# Reading mutations in a minibinder against a bacterial RNA polymerase sigma subunit

The target is a bacterial RNA polymerase sigma subunit.

Target sequence: MTSTDELTLLRRVATKDRKAFEALYHLYYRRLFGYLLKLTRRVDLVEEVLNDVMLAIWKGAASFDGRSRPSTWIFGIAYHKGLKALARRPAEVDGDAEGGPEPVDRDEPESLAARRELAGVLGRALGSLSPEQRAVVELTYYYGLAYPEIAEIVGCPVNTVKTRMFHARRRLRELLPGMGVSGYAG

Starting binder: EEEEEDEEDEEDMEEFMLFILFLYPIRDNMSDEELKKKFKNIVKNFGYEEYAEEYYEKFIEKLKKQ

This is the structural model for those sequences.
């Protein structure tokens, strides 16, 4: 799906086209779910926030001015609603999403099991960052976004994105050796 | 002068290490073409676009060893 196709869908949503809205939902569901889960670390919040994001898209599509890419606009909504939800409902003992390994098939090759273990370690390390730091790390490494676009999503200067990345990477380098990651880097 | 080169090499290695750590667990979730495109965009983001092919080859080589 190209950026032009996404713009077409969003413009159809602006005219209250339900099929375009369903197509946009399916295009973004997994991306938004994964993003919000890593940002909030609260599975109980992700579904609520995702629903709020989609509602905001439905209500606000007519106001989208085309100055940014549809993805930038949509992820900006997700970022701000995710942070707002966290601020209203601070982390509780049972509310943190674990970055632990996903279930492992016993017949799975050893290399795939190692990848899942690493993903779990990274998830736990990300959990020790602030939500603002997690957002820029996630948008950089998992989404491959340019720093100016990340700055637009989070609503801050580019230098702030760079500073958050610098401190986040420094924190990760301090944490990861203690979590058994040195062998993977080596 | 040599310390500046060593510091730059260390910073490049740290960036490369983080690429490996973050992308390795999700490698099988995307095609080779999607992985290469994402890797090159990230390298461009950090200002190393001219070295993207070299860094990608090193990245792929390390993935095969993992």
């Amino acid at each position: 799906m190209t950026s032009t196709d996404e713009l077409t869908l969003l413009r159809r949503v602006a005219t209250k086209d339900r099929k375009a809205f369903e197509a946009l939902y399916h295009l973004y569901y997994r991306r938004l779910f994964g993003y919000l889960l890593k940002l909030t670390r609260r599975v109980d919040l992700v579904e609520e926030v995702l629903n709020d994001v989609m509602l905001a898209i439905w209500k606000g599509a007519a106001s989208f001015d085309g100055r940014s890419r549809p993805s930038t606009w949509i992820f900006g909504i997700a970022y701000h609603k995710g942070l707002k939800a966290l601020a209203r409902r601070p982390a509780e003992v049972d509310g943190d999403a674990e970055g632990g390994p996903e279930p492992v098939d016993r017949d799975e090759p050893e290399s795939l099991a190692a990848r899942r273990e690493l993903a779990g370690v990274l998830g736990r390390a990300l959990g020790s960052l602030s939500p603002e730091q997690r957002a820029v790390v996630e948008l950089t490494y998992y989404y491959g976004l340019a720093y100016p676009e990340i700055a637009e999503i989070v609503g801050c200067p580019v230098n702030t994105v760079k500073t958050r990345m610098f401190h986040a990477r420094r924190r990760l380098r301090e944490l990861l050796p203690g979590m058994g990651v040195s062998g993977y880097a080596g | 002068e040599e310390e500046e080169e060593d510091e730059e090499d260390e910073e490049d290695m740290e960036e490369f290490m983080l690429f490996i750590l973050f992308l390795y667990p999700i490698r099988d979730n995307m095609s080779d073409e999607e992985l290469k495109k994402k890797f090159k965009n990230i390298v461009k983001n950090f200002g190393y676009e001219e070295y993207a092919e070299e860094y990608y080859e090193k990245f792929i080589e390390k993935l095969k060893k993992q």

All structures and binding outcomes here are computational predictions, not assay measurements.

## Trial 1

Problem: Binder Phe22 sits among target Leu126, Val137, Tyr141, Tyr142 and Leu172, while binder Phe46 meets target Thr140, Tyr141, Tyr147 and Met165. What follows from Phe22 to Trp with Phe46 to Met?

Solution: The pair ranks lower than the incumbent, so far the starting design, and has no reliable pose. Trp may crowd its pocket, or Met may replace a flat ring poorly.

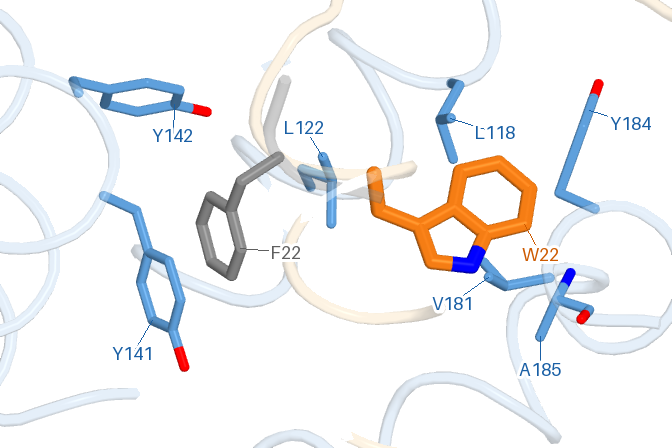
Phe22 to Trp overlaid on the incumbent's pose near target Tyr141 and Tyr142, with the old side chain gray, the new one orange and target residues blue. The close-ups each come from a single predicted structure, whose polar contacts are dashed; the description keeps to bonds found in a majority of the models.

## Trial 2

Problem: Asp28, in a binder loop, forms a salt bridge with target Arg115. How does Asp28 to Thr fare?

Solution: It is predicted to be damaging, and the binder's placement becomes uncertain. Branched Thr may suit this loop poorly; the result need not mean that a charge is required.

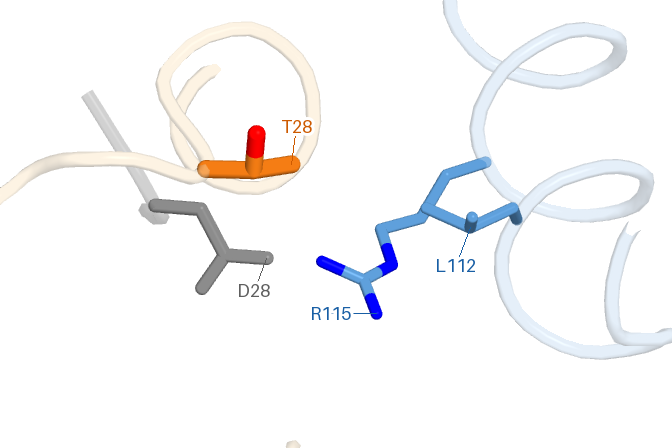
Asp28 to Thr near target Leu112 and Arg115.

## Trial 3

Problem: Pro25, just past the binder's first helix, rests on target Leu118 and Ala119. What does Pro25 to Ile do?

Solution: The variant is predicted to bind worse, without a clear binding position. Ile is also nonpolar, so the loss may lie in proline's restraint of the backbone.

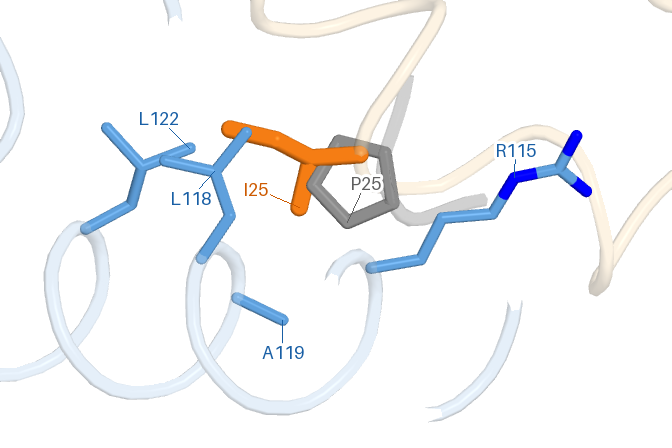
Pro25 to Ile overlaid near target Leu118 and Ala119.

## Trial 4

Problem: Binder Tyr24 lies against target Arg115 and Leu118, and binder Asp28 pairs with the same arginine. What about Tyr24 to Phe with Asp28 to His?

Solution: This combination ranks lower and yields no dependable complex. A hydroxyl and a negative charge leave together, so neither mutation can be singled out.

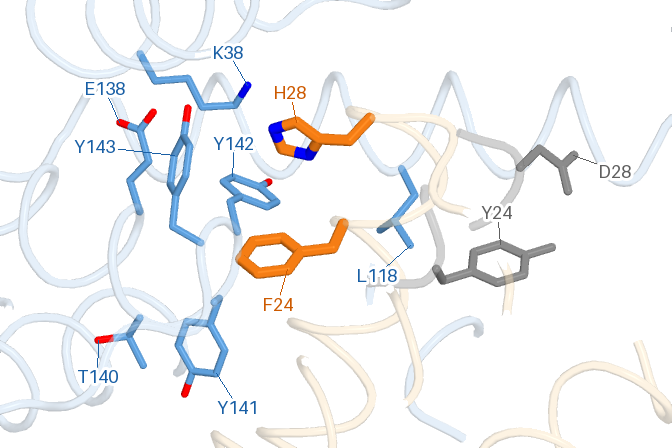
Tyr24 to Phe and Asp28 to His overlaid, with target Leu118, Tyr141 and Tyr142.

## Trial 5

Problem: Binder Phe22 occupies the hydrophobic pocket around target Val137 and Leu172. How does Phe22 to Tyr compare?

Solution: Predicted binding is worse, and the pose is unresolved. The added hydroxyl probably lacks room or a hydrogen-bond partner there.

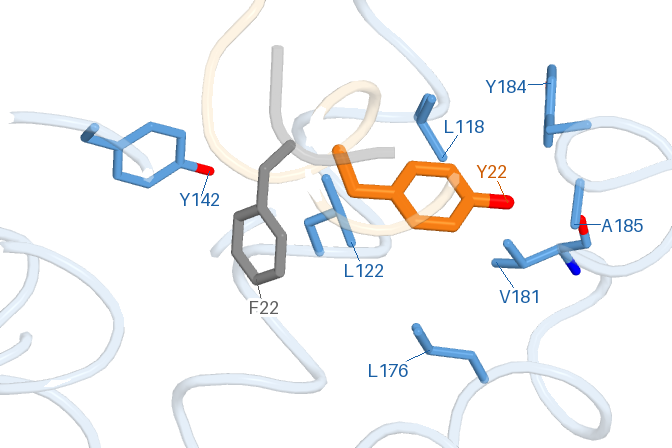
Phe22 to Tyr overlaid near target Leu122 and Tyr142.

## Trial 6

Problem: On the binder's second helix, Asn41 grazes target Gly144. Binder Asn45 hydrogen-bonds to the backbone of target Leu145 and Tyr147 and touches Ala146. What comes of Asn41 to Leu with Asn45 to Leu?

Solution: Together they are predicted to be damaging, leaving no trustworthy pose. Leucine's side chain cannot make Asn45's hydrogen bonds, a plausible cause, though position 41 may contribute.

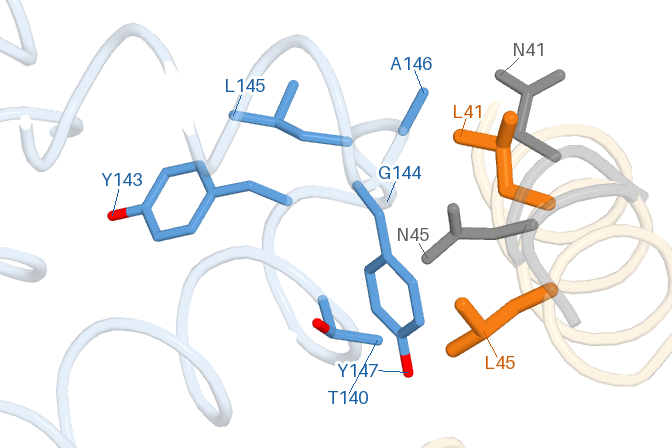
Asn41 to Leu and Asn45 to Leu overlaid near target Gly144 through Tyr147.

## Trial 7

Problem: Binder Met17 contacts target Ala185, and binder Tyr24 covers target Arg115 and Leu118. What is the effect of Met17 to Ile with Tyr24 to Ala?

Solution: The design ranks lower, with its placement in doubt. Ala gives up a broad ring surface and Ile branches close to the helix backbone; either could be responsible.

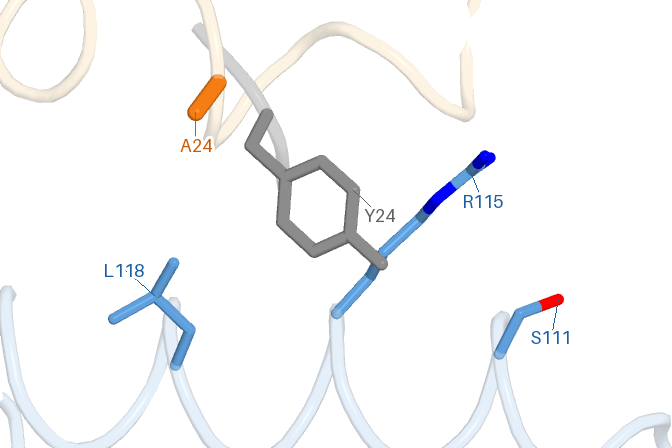
Tyr24 to Ala overlaid near target Arg115 and Leu118.

## Trial 8

Problem: Binder Leu23 only brushes target Tyr141, while binder Lys38 hydrogen-bonds to the backbone of target Tyr142. How do Leu23 to Tyr and Lys38 to Glu perform together?

Solution: They are predicted to bind worse, and no convincing complex emerges. Glu cannot donate a hydrogen bond to a backbone carbonyl as Lys can, but tyrosine's bulk might also interfere.

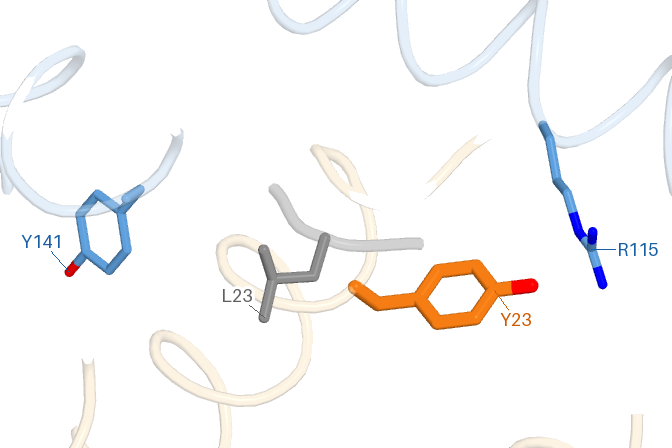
Leu23 to Tyr overlaid near target Arg115 and Tyr141.

## Trial 9

Problem: Binder Asn45 bonds to the target backbone at Leu145 and Tyr147. What does Asn45 to Phe do alone?

Solution: It ranks lower, with no settled pose. Exposed backbone probably needs a small polar partner, which a phenyl ring cannot be.

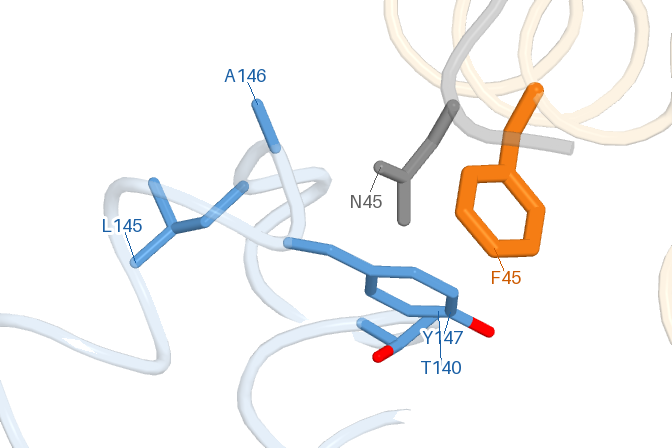
Asn45 to Phe overlaid near target Leu145, Ala146 and Tyr147.

## Trial 10

Problem: Binder Leu18 contacts target Tyr141 and Arg169, and binder Ile42 contacts target Tyr141 and Gly144. What happens with Leu18 to Ser and Ile42 to Leu?

Solution: The pair is predicted to be damaging, and the pose is unreliable. Ser removes nonpolar bulk and Leu shifts a branch, so either may loosen the fit around Tyr141.

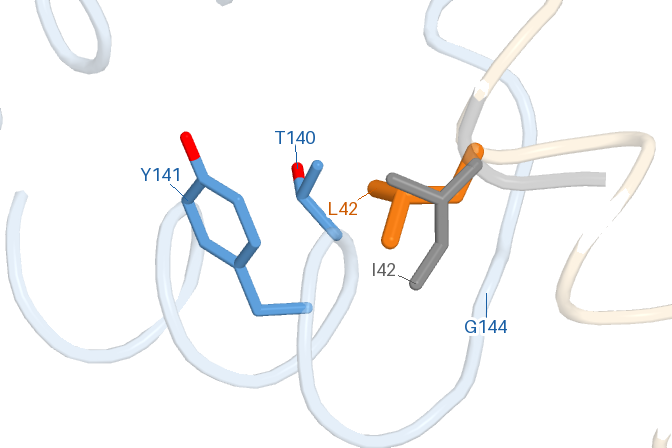
Ile42 to Leu near target Thr140, Tyr141 and Gly144.

## Trial 11

Problem: Binder Leu21 nestles against target Leu118, Leu122 and Val181, while binder Asn45 holds the target backbone. Where do Leu21 to Tyr and Asn45 to Tyr rank?

Solution: They rank lower, without a well-defined complex. Losing the amide at 45 could suffice, as with Phe, so Tyr21's own effect is unknown.

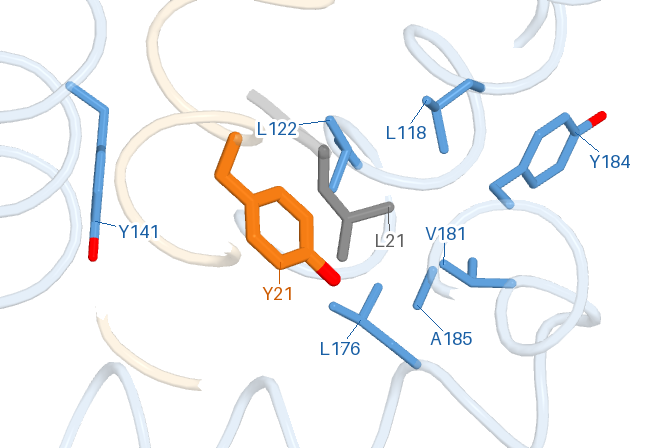
Leu21 to Tyr overlaid near target Leu118, Leu122 and Val181.

## Trial 12

Problem: Phe19, on the binder's first helix, leans on target Tyr141. What follows from Phe19 to Met?

Solution: The variant is predicted to bind better and becomes the incumbent. Met19 makes only light contact with Tyr141, while binder Lys38 gains packing against target Tyr142. A slimmer, flexible side chain may let its neighbors settle more closely.

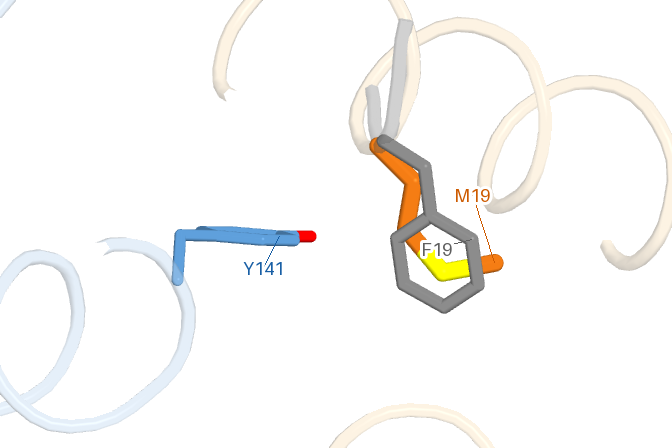
Phe19 to Met beside target Tyr141.

## Trial 13

Problem: The ring of binder Phe22 is surrounded by the target's aliphatic and tyrosine side chains. How does Phe22 to His fare?

Solution: It ranks far lower, and the binder has no credible placement. His is smaller and polar, and burying its nitrogens here is probably costly.

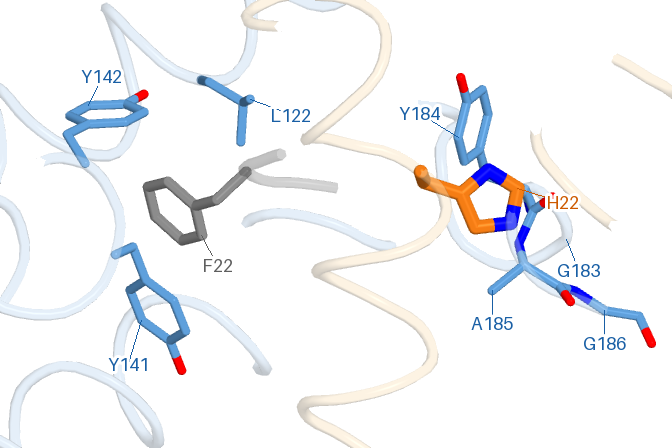
Phe22 to His overlaid near target Leu122, Tyr141 and Tyr142.

## Trial 14

Problem: In the incumbent, binder Asp28 forms its salt bridge with target Arg115, and binder Asn41 hydrogen-bonds to the backbone of target Gly144. What about Asp28 to His with Asn41 to Thr?

Solution: The pair is predicted to be advantageous, and both mutations are kept. His28 hardly reaches Arg115, but Thr41 lies against target Gly144, Leu145 and Ala146. Binder Lys38 also meets Gly144, while binder Arg27 comes near the like-charged Arg115. Better packing on the target loop may outweigh the lost polar bonds, although neither mutation is tested alone.

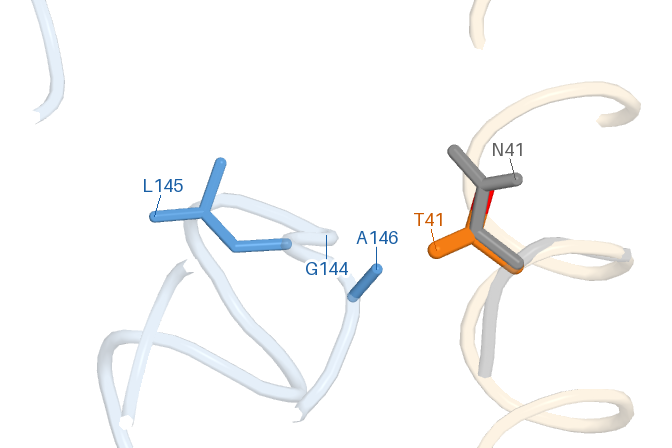
Asn41 to Thr beside target Gly144, Leu145 and Ala146.

## Trial 15

Problem: Asp12, on the binder's first helix, has no lasting contact with the target. What does Asp12 to Met do?

Solution: This mutation ranks higher and is carried forward. Met12 makes no stable contact either, though binder Arg27 no longer sits close to target Arg115. The contacts offer no direct explanation; Met may simply support the helix better than Asp.

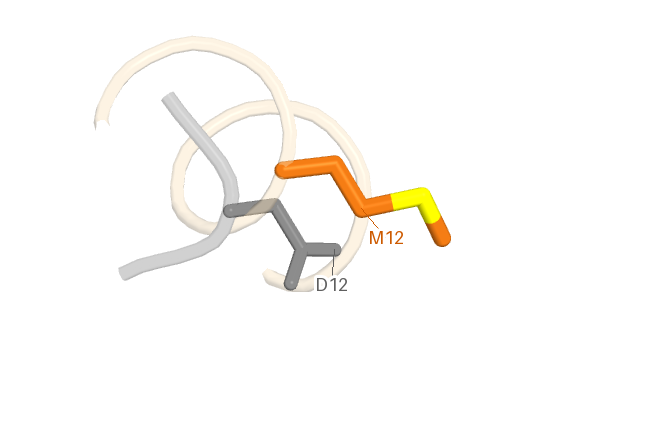
Asp12 to Met, with no target residue close enough to draw.

## Trial 16

Problem: Binder Glu15 touches target Arg169 and forms a salt bridge with it, while binder Ile20 has no consistent target partner. What comes of Glu15 to Asp with Ile20 to Phe?

Solution: Predicted binding is better, and both join the incumbent. Asp15 bridges to target Arg173 as well as Arg169, Phe20 reaches target Tyr184, and binder Phe46 regains contact with target Thr140. Either the extra charge pairing or the new aromatic contact could explain the gain.

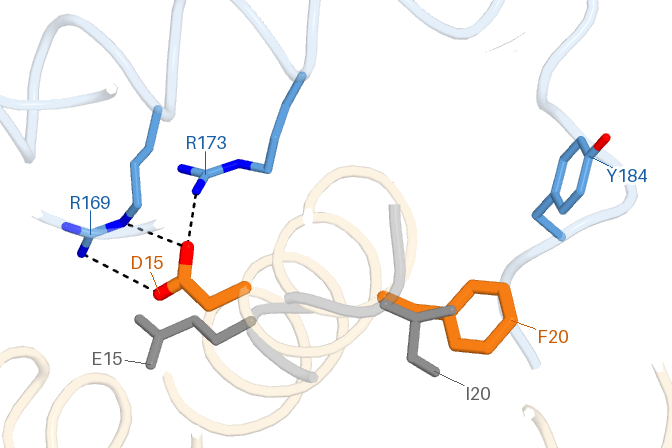
Glu15 to Asp and Ile20 to Phe with target Arg169, Arg173 and Tyr184.

## Trial 17

Problem: Binder Tyr24 now rests against target Arg115 and Tyr184. How does Tyr24 to Phe compare?

Solution: It is predicted to be tolerated, ranking about level, and the incumbent stays. Phe keeps both contacts, suggesting that the hydroxyl adds little here. Both mutations of trial 4 have thus been accommodated in later designs, so context appears to matter.

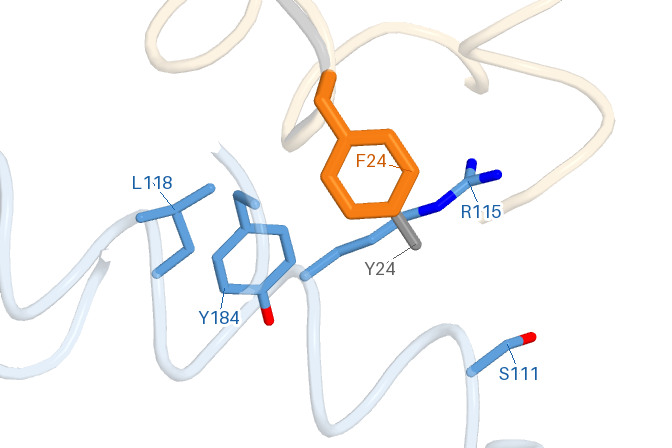
Tyr24 to Phe near target Arg115 and Tyr184.

## Trial 18

Problem: Binder Glu14 lies against target Arg173 and forms a salt bridge with it. What is the effect of Glu14 to Asp?

Solution: The ranking is essentially unchanged, so Glu14 remains. Asp preserves both interactions, probably because the flexible arginine can meet either acid.

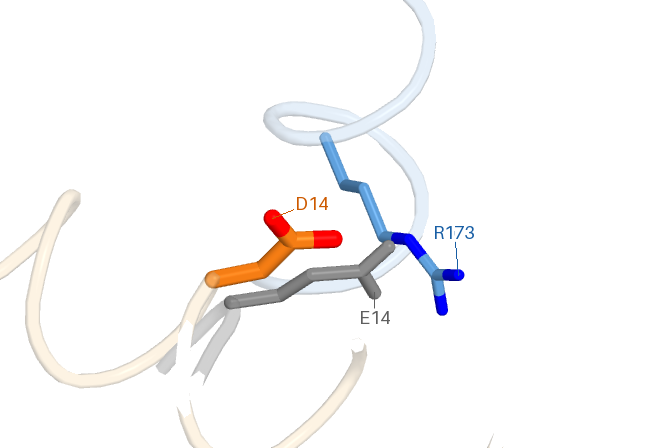
Glu14 to Asp beside target Arg173.

## What the target wants

The best design comes from trial 16 and carries Asp12 to Met, Glu15 to Asp, Phe19 to Met, Ile20 to Phe, Asp28 to His and Asn41 to Thr. It ranks far higher than the start, with a confidently predicted interface.

Final binder: EEEEEDEEDEEMMEDFMLMFLFLYPIRHNMSDEELKKKFKTIVKNFGYEEYAEEYYEKFIEKLKKQ

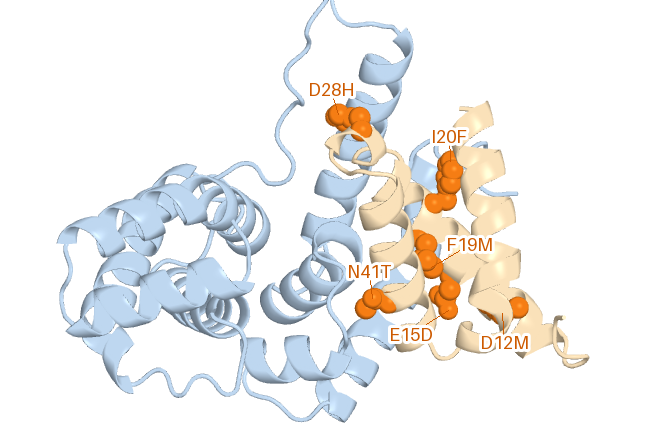
The final complex, with the target pale blue, the binder pale orange and the side chains that differ from the start as orange spheres.

The predictions favor a hydrophobic center on the binder, with Phe22 in the pocket around target Val137, Tyr141 and Leu172. Leu18, Leu21, Pro25, Ile42 and Phe46 extend that surface, though only Pro25 among them is tested alone. Flexible Met suits position 19, and rings at 20 and 24 meet target Tyr184.

Around this center, the modelled complex pairs binder acids at 11, 14 and 15 with target Arg173, and Asp15 also with Arg169. Binder Lys38 and Asn45 hydrogen-bond to the target backbone at Tyr142, Leu145 and Tyr147, with compact Thr41 packed alongside. The salt bridge from binder position 28 appears dispensable in the later designs.

The predictions argue against larger or more polar rings at binder position 22, removing proline at 25, and replacing the small amide at 45 with a bulky hydrophobic side chain.